Client: The target is septicolysin, with this sequence: MKLAEALLLRSDMQTKLASLQQRINSNILVQEGDTPSEDPNQLIQEASAVNRELHDLIQRIHATNAQAAASNGKKLLELIIERDALTSQHRILQQAIDNSRRENGRYSSSEIRWIKTISVADIQKQADDISKQLRQNNLEIQASNWQVDLI

The starting design is a 68-residue minibinder: QSPADRIFELFLRARERLRQGPSSASAAAEQLRAEVRKYGGDLRLTAFVLDLFNNPNPESVYERFRRQ

In silico complex, binder last:
Amino acid sequence: MKLAEALLLRSDMQTKLASLQQRINSNILVQEGDTPSEDPNQLIQEASAVNRELHDLIQRIHATNAQAAASNGKKLLELIIERDALTSQHRILQQAIDNSRRENGRYSSSEIRWIKTISVADIQKQADDISKQLRQNNLEIQASNWQVDLI
Amino acid sequence: QSPADRIFELFLRARERLRQGPSSASAAAEQLRAEVRKYGGDLRLTAFVLDLFNNPNPESVYERFRRQ
């Protein structure tokens, strides 16, 4: 099974588990004189089995991410960590740019102006470079998910 | 209509086809892969695709993307 297919299977099991939870909730408590539409004991047993299978799959996905090489020669875990680091850095720079475009005061008490203490153009260039790296990193993760076999 | 709408539809189809067996899953998965490649120059869509695969609730990922 390809890693991408394992991720889809994980998503399906998570959806099934959520559905089983809703069915348990709807059947665990009924009005006096009514009977539940489904046996909540059987639903709990089924949910427990799906939960075990799901977490066995999750363990295999993590093992695969830690051991598999991407098409570019990096380990898949390195690409995932780089994505998080690039996303965080992009947020840092973007927040700085956003704050440089705001007037922090609605007035100046002595006609004292707010000034920019750093080149916004240089920060924007850095943010654009990170966006390019993120696009390439995201594409490498996607390509690797379709090529790497689940361990 | 939108690229995100098409990608989300293909994601749900590929996930459903896994219940029918690996050959059905592979065909649907290849359609999804081909569609995603069209938008490799779009950071927002490439991040959206990864979030669909990784989030326990891909429907919420799709709805949040649509609101932006």
């Amino acid at each position: 099974m390809k890693l991408a297919e394992a991720l889809l299977l994980r998503s399906d099991m998570q959806t099934k588990l959520a559905s089983l939870q809703q069915r348990i909730n709807s059947n665990i408590l009924v009005q006096e004189g009514d009977t539940p539409s489904e046996d909540p004991n059987q639903l709990i047993q089924e949910a427990s089995a799906v939960n075990r299978e799901l977490h066995d799959l999750i363990q295999r996905i993590h093992a695969t991410n830690a051991q598999a090489a991407a098409s570019n020669g990096k380990k898949l875990l390195e690409l995932i960590i780089e994505r998080d680091a690039l996303t965080s850095q992009h947020r840092i720079l973007q927040q700085a740019i956003d704050n440089s475009r705001r007037e922090n005061g609605r007035y100046s008490s002595s006609e004292i102006r707010w000034i920019k203490t750093i080149s916004v153009a240089d920060i924007q260039k850095q943010a654009d470079d990170i966006s390019k790296q993120l696009r390439q990193n995201n594409l490498e993760i996607q390509a690797s998910n379709w090529q790497v076999d689940l361990i | 209509q939108s690229p995100a709408d098409r990608i989300f539809e293909l994601f749900l189809r590929a996930r459903e086809r896994l219940r029918q067996g690996p050959s059905s899953a592979s065909a649907a998965a290849e359609q999804l892969r081909a569609e995603v490649r069209k938008y490799g120059g779009d950071l927002r869509l490439t991040a959206f695709v990864l979030d669909l695969f990784n989030n326990p609730n891909p429907e919420s990922v799709y709805e949040r993307f649509r609101r932006q």

Where do they meet?

Consultant: On a helical surface of the target. The binder's first helix lies against target Leu8, Ser11 and Asp12, and its second covers target Trp146. Its third runs from target Leu134 past Arg83, Asn138 and Gln142 to Leu7 and Arg10. All structures and binding effects here are computed predictions, not measurements.

Client: The first trial combines T46N and F53W in the third helix. Thr46 hydrogen-bonds to target Asn138, while Phe53 nestles among target Leu7, Leu8 and Trp146, its backbone bonding to Arg10. Does this variant weaken or strengthen the predicted association?

Consultant: It weakens it greatly, and no reliable bound arrangement emerges. Tryptophan may be too bulky there, but either mutation could be responsible.

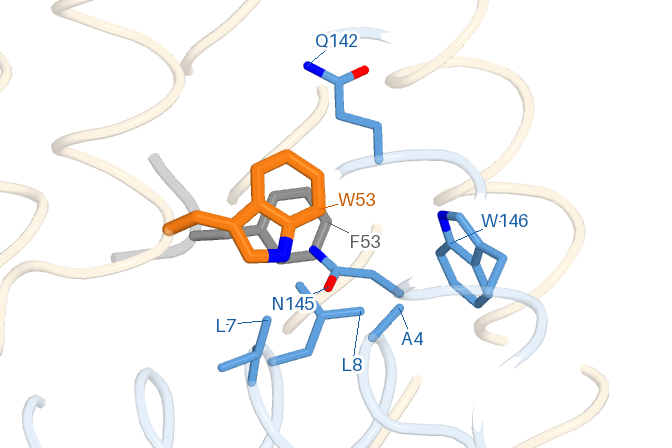
F53W near target Leu7, Leu8 and Trp146, with the old side chain gray, the new one orange and target residues blue. In every panel, a dashed line is a polar contact in that particular model; the text counts only contacts that most of the models share.

Client: Gly40, in a binder loop, grazes target Arg135 and Leu139. Weaker or stronger in the prediction: the binder with G40A?

Consultant: Neither, so the starting design remains the current lead. The added methyl rests against target Leu139, apparently too small a gain to matter.

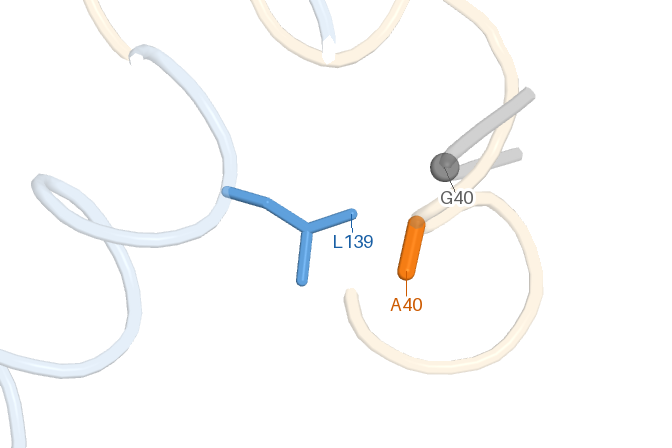
G40A beside target Leu139.

Client: Could you tell me whether T46S, at the threonine bonded to target Asn138, tends to improve or spoil predicted binding?

Consultant: It tends to improve it, and this becomes the current lead. Ser46 keeps the hydrogen bond, while binder Leu32 gains contact with target Leu8, and binder Val36 with target Gln142. Shedding a methyl while keeping the hydroxyl may let the helices settle closer.

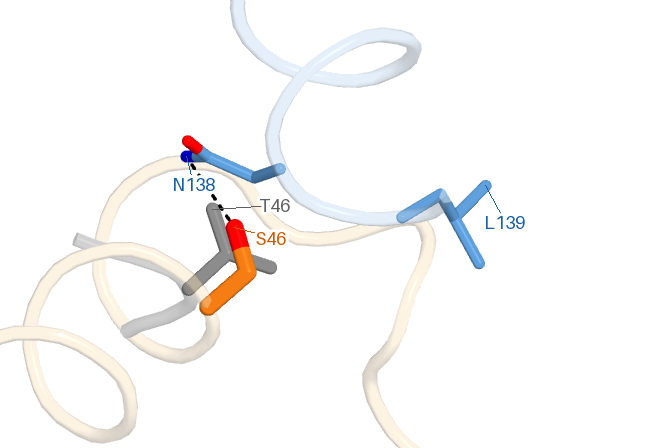
T46S with target Asn138 and Leu139.

Client: Asn54, in the binder's third helix, hydrogen-bonds to target Arg10. Does N54E weaken or strengthen the modelled association?

Consultant: It does neither, so Asn54 stays. Glutamate forms a salt bridge with Arg10, but binder Phe53 loses contact with target Trp146, and the changes may cancel.

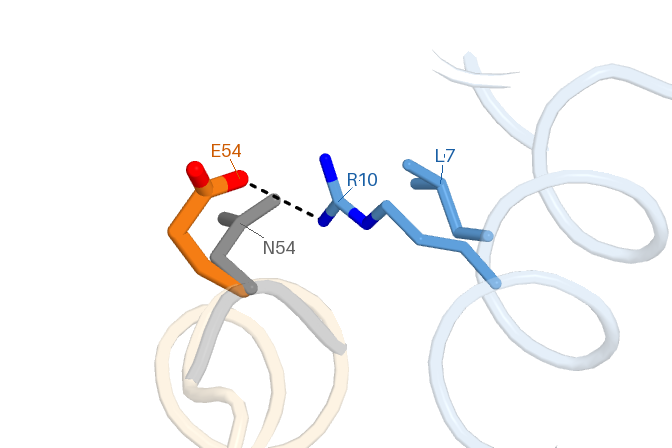
N54E with target Leu7 and Arg10.

Client: Ala47, on the same helix, only skims target Arg83 and Asn138. Is binding predicted to be weaker or stronger with A47F?

Consultant: Much weaker. The ring reaches target Arg83 and Leu134, but binder Ser46 loses its bond to Asn138, and binder Val36 parts from target Gln142. The bulk probably wedges the surfaces apart.

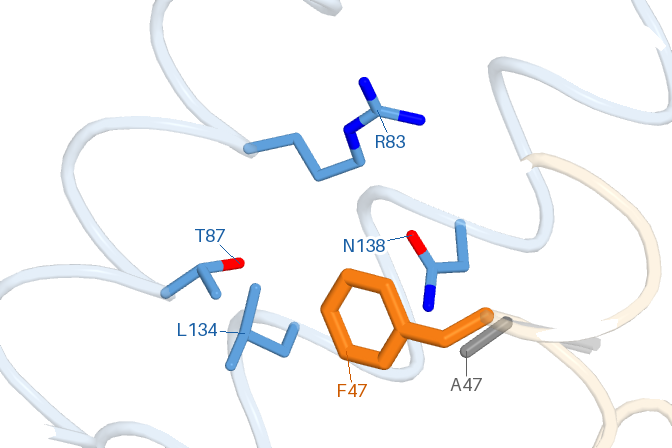
A47F among target Arg83, Thr87, Leu134 and Asn138.

Client: In the current lead, Phe53 sits against target Ala4, Leu7, Leu8 and Trp146. Would you expect F53T to improve or spoil binding?

Consultant: To spoil it badly. The binder no longer has a dependable predicted placement. A small polar threonine presumably cannot fill the hydrophobic hollow that the ring occupies.

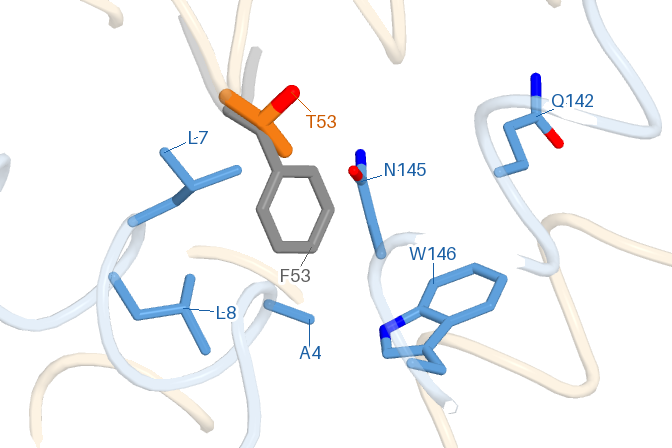
F53T near target Ala4, Leu7, Leu8 and Trp146.

Client: A47T returns to the alanine that skims target Arg83 and Asn138. Does it weaken or strengthen the computed association?

Consultant: It strengthens it, and joins T46S in the current lead. Thr47 hydrogen-bonds to target Asn138 alongside binder Ser46. Unlike phenylalanine, threonine seems compact enough to add an interaction without displacing its neighbors.

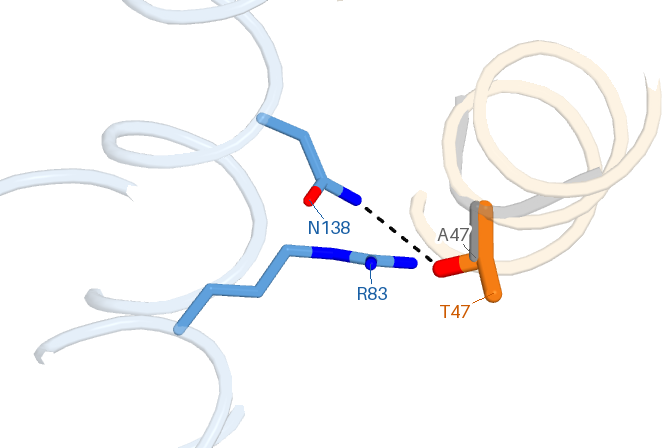
A47T with target Arg83 and Asn138.

Client: Val49, also in the third helix, brushes target Gln142. Weaker or stronger, as modelled: the binder with V49T?

Consultant: Neither, and valine stays. Threonine has a similar shape and makes the same faint contact, so its hydroxyl apparently adds little.

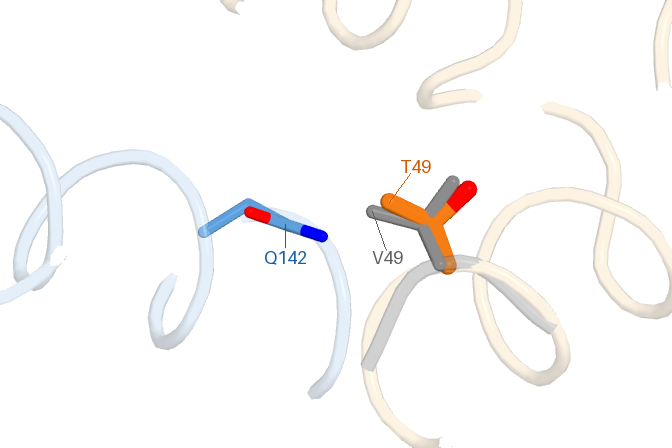
V49T beside target Gln142.

Client: Next come R15K and S46I together. Arg15, in the first helix, lies against target Leu8, Ser11 and Asp12 and hydrogen-bonds to Ser11 and Thr15. Binder Ser46 bonds to target Asn138. Does the pair tend to improve or spoil predicted binding?

Consultant: It spoils it severely. Lys15 keeps the hydrogen bonds but leaves target Leu8, which also loses binder Leu32 while gaining binder Ala14. Ile46 touches target Asn138 and Leu139 but has no hydroxyl to bond with. Either mutation, or both, could explain the drop.

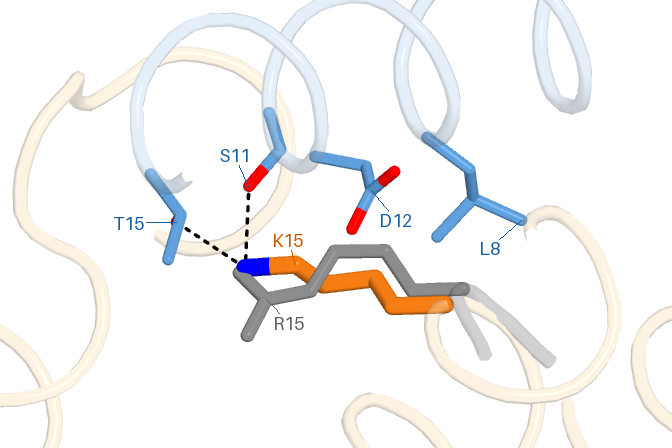
R15K with target Leu8, Ser11, Asp12 and Thr15.

Client: Ala29, in the binder's second helix, contacts target Trp146, and binder Gly40 grazes target Arg135 and Leu139. Does A29V with G40A weaken or strengthen the predicted association?

Consultant: It strengthens it, and both enter the current lead. Val29 meets target Glu5 as well as Trp146, while Ala40 only brushes target Leu139 and Gln142. Since G40A alone is neutral in the starting design, valine's larger nonpolar surface is the likelier cause, though it is not tested alone.

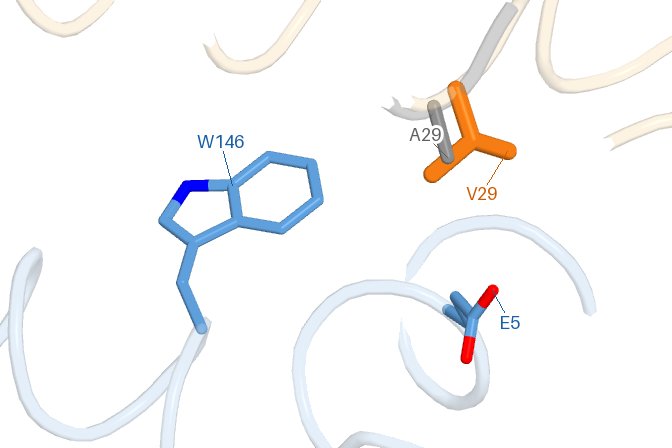
A29V with target Glu5 and Trp146.

Client: Arg37, in the second helix, scarcely reaches target Gln142. Weaker or stronger: predicted binding with R37E?

Consultant: Neither, so Arg37 stays. Glutamate is just as marginal, suggesting that charge matters little here.

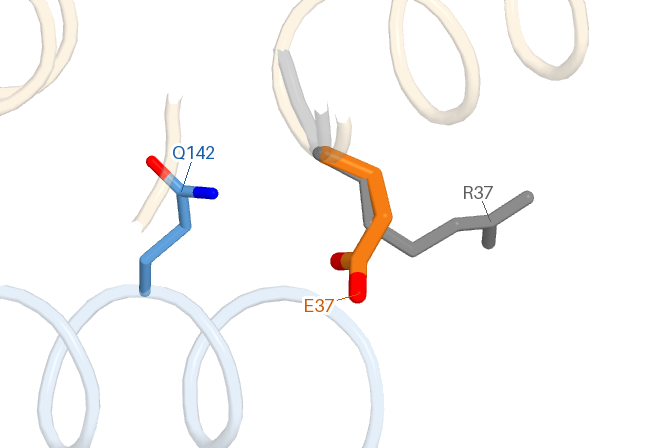
R37E beside target Gln142.

Client: Asp51, in the binder's third helix, forms a salt bridge with target Arg83. Can you say whether D51E is expected to improve or spoil binding?

Consultant: It seems to do neither, and is not kept. Glu51 has no lasting contact with the target, so that salt bridge looks dispensable.

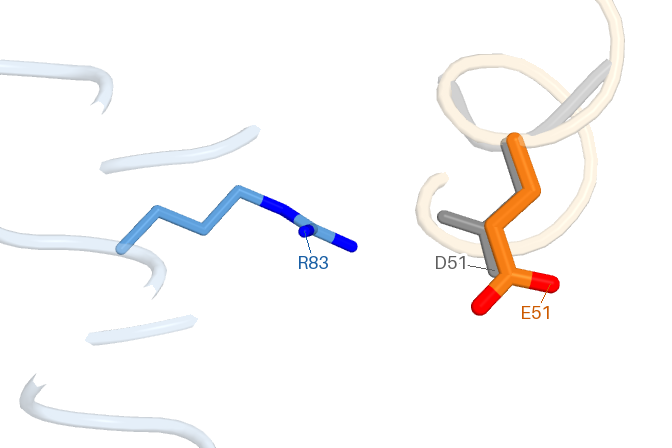
D51E near target Arg83.

Client: Binder loop residue Gly41 lightly touches target Arg135 and Leu139. Does G41N weaken or strengthen the modelled association?

Consultant: It does neither, and glycine stays. Asparagine touches the same residues just as lightly, probably too far out on the rim to contribute.

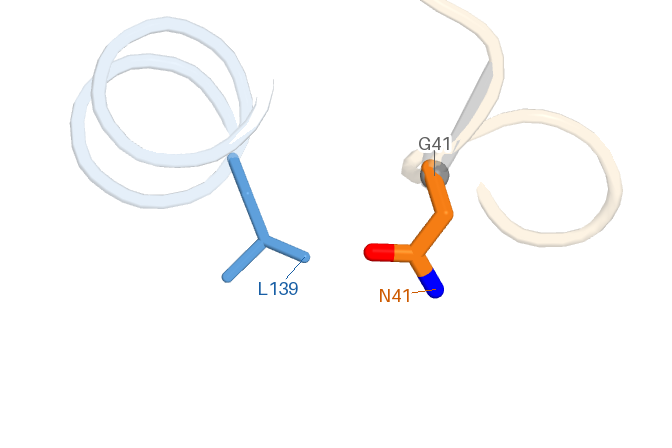
G41N near target Leu139.

Client: Pro56, in the loop after the third helix, rests on target Gln14. Weaker or stronger in the prediction: the binder with P56L?

Consultant: Weaker. Leucine still meets Gln14, but binder Asn54 loses its hydrogen bond to target Arg10. Proline's rigidity may hold the end of the helix in position.

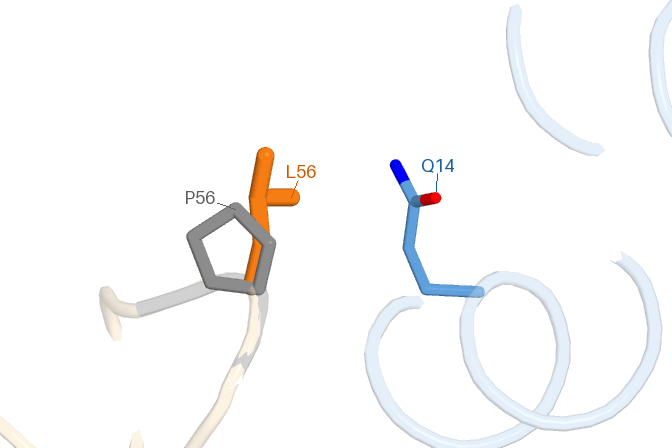
P56L beside target Gln14.

Client: Arg33, in the second helix, lies against target Trp146. Does R33M tend to improve or spoil computed binding?

Consultant: It tends to spoil it. Methionine also lies against Trp146, so the contacts don't explain the loss. One possibility is that arginine's positive charge interacts favorably with the aromatic ring.

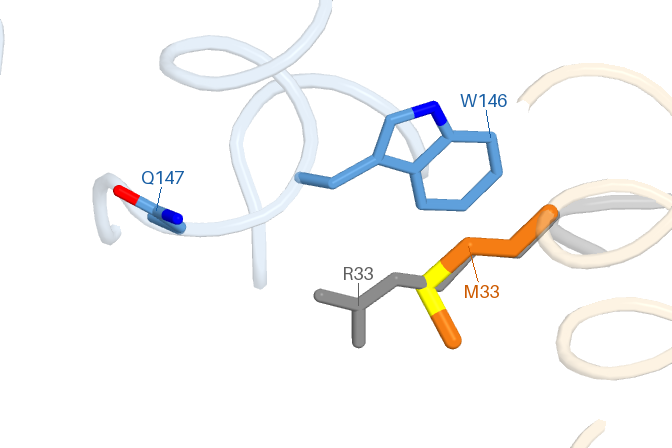
R33M with target Trp146 and Gln147.

Client: R37H revisits the arginine at the fringe of target Gln142. Does it weaken or strengthen the predicted association?

Consultant: It does neither, and the current lead stands. Histidine makes no persistent target contact, again suggesting that this position contributes little.

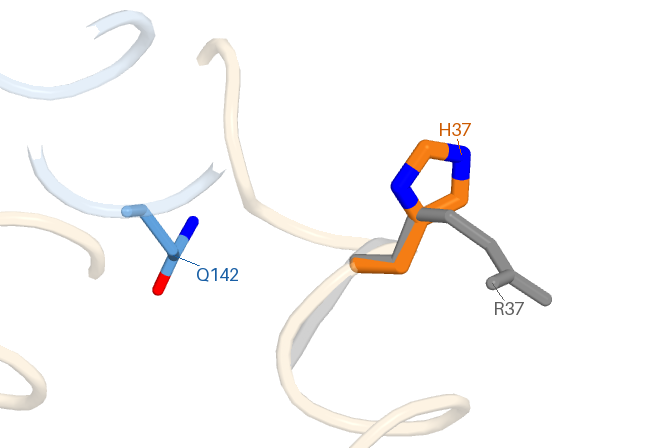
R37H near target Gln142.

Client: Leu18, in the first helix, contacts target Glu5 and Leu8, and binder Asp51 pairs with target Arg83. Weaker or stronger, as modelled: L18F with D51G?

Consultant: Weaker. Phe18 keeps Glu5 but loses Leu8, and Gly51 has no stable partner. Binder Leu32 also leaves target Trp146, and binder Asn54 loses its bond to target Arg10. The ring may fit poorly, or glycine may loosen the helix; this trial cannot separate them.

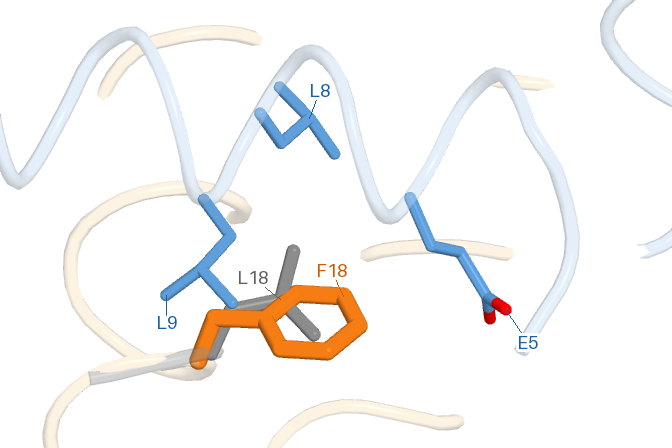
L18F with target Glu5, Leu8 and Leu9.

Client: Arg19, in the first helix, forms a salt bridge with target Asp12. Leu43, in the third, sits against target Ser131, Leu134 and Arg135. Would you expect R19K with L43M to improve or spoil binding?

Consultant: The prediction is that they spoil it. Lys19 still touches Asp12 but without the salt bridge, while Met43 keeps leucine's neighbors. The lost bridge or methionine's greater flexibility could be the cost.

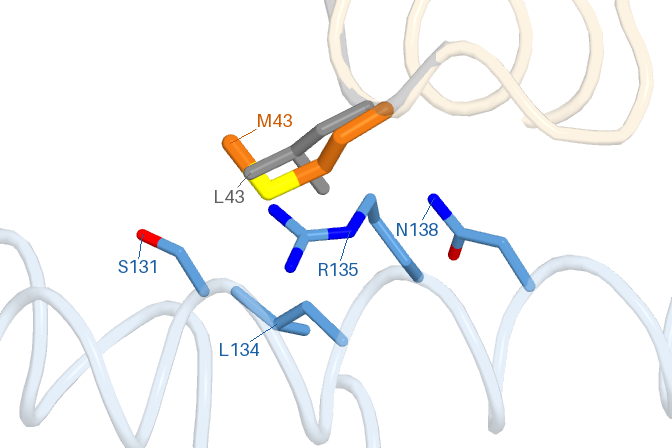
L43M among target Ser131, Leu134, Arg135 and Asn138.

Client: Which design comes out best overall?

Consultant: The one carrying A29V, G40A, T46S and A47T. It is predicted to bind far better than the starting design, with a confidently modelled interface: QSPADRIFELFLRARERLRQGPSSASAAVEQLRAEVRKYAGDLRLSTFVLDLFNNPNPESVYERFRRQ

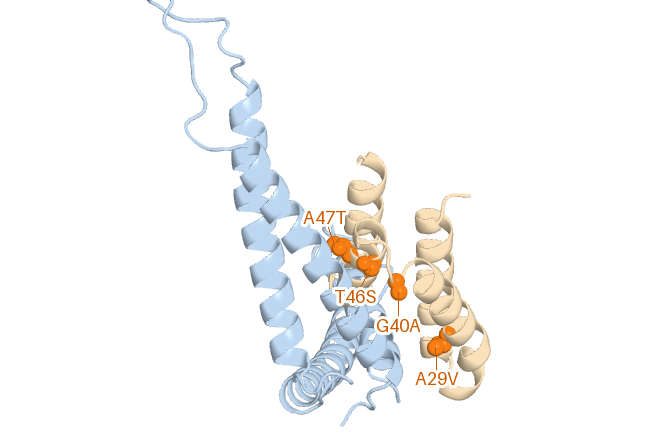
The whole final complex, with the target pale blue, the binder pale orange and side chains that differ from the start as orange spheres.

Client: So what does this target want from a binder?

Consultant: The predictions favor close-fitting hydrophobic cover over target Leu8 and Trp146, supplied by binder Phe11, Leu18, Val29, Leu32 and Phe53, with arginine preferred to methionine at 33. Binder Val36, Leu43 and Leu50 extend the packing along the target helix bearing Asn138. Facing Asn138 itself, they favor small hydroxyl side chains: serine at 46 and threonine at 47.

Around that core, the best design retains Arg15 and Arg19 for target Ser11, Asp12 and Thr15, a polar partner at 54 for target Arg10, and proline at 56. Binder positions 37, 41, 49 and 51 tolerate the single mutations tried, without predicted gain.

The predictions argue against a large ring at 47, a small polar residue at 53 and leucine at 56. Larger residues at 46 and tryptophan at 53 are suspect too, though seen only in paired mutations. Overall, they favor new contacts that leave the existing ones intact.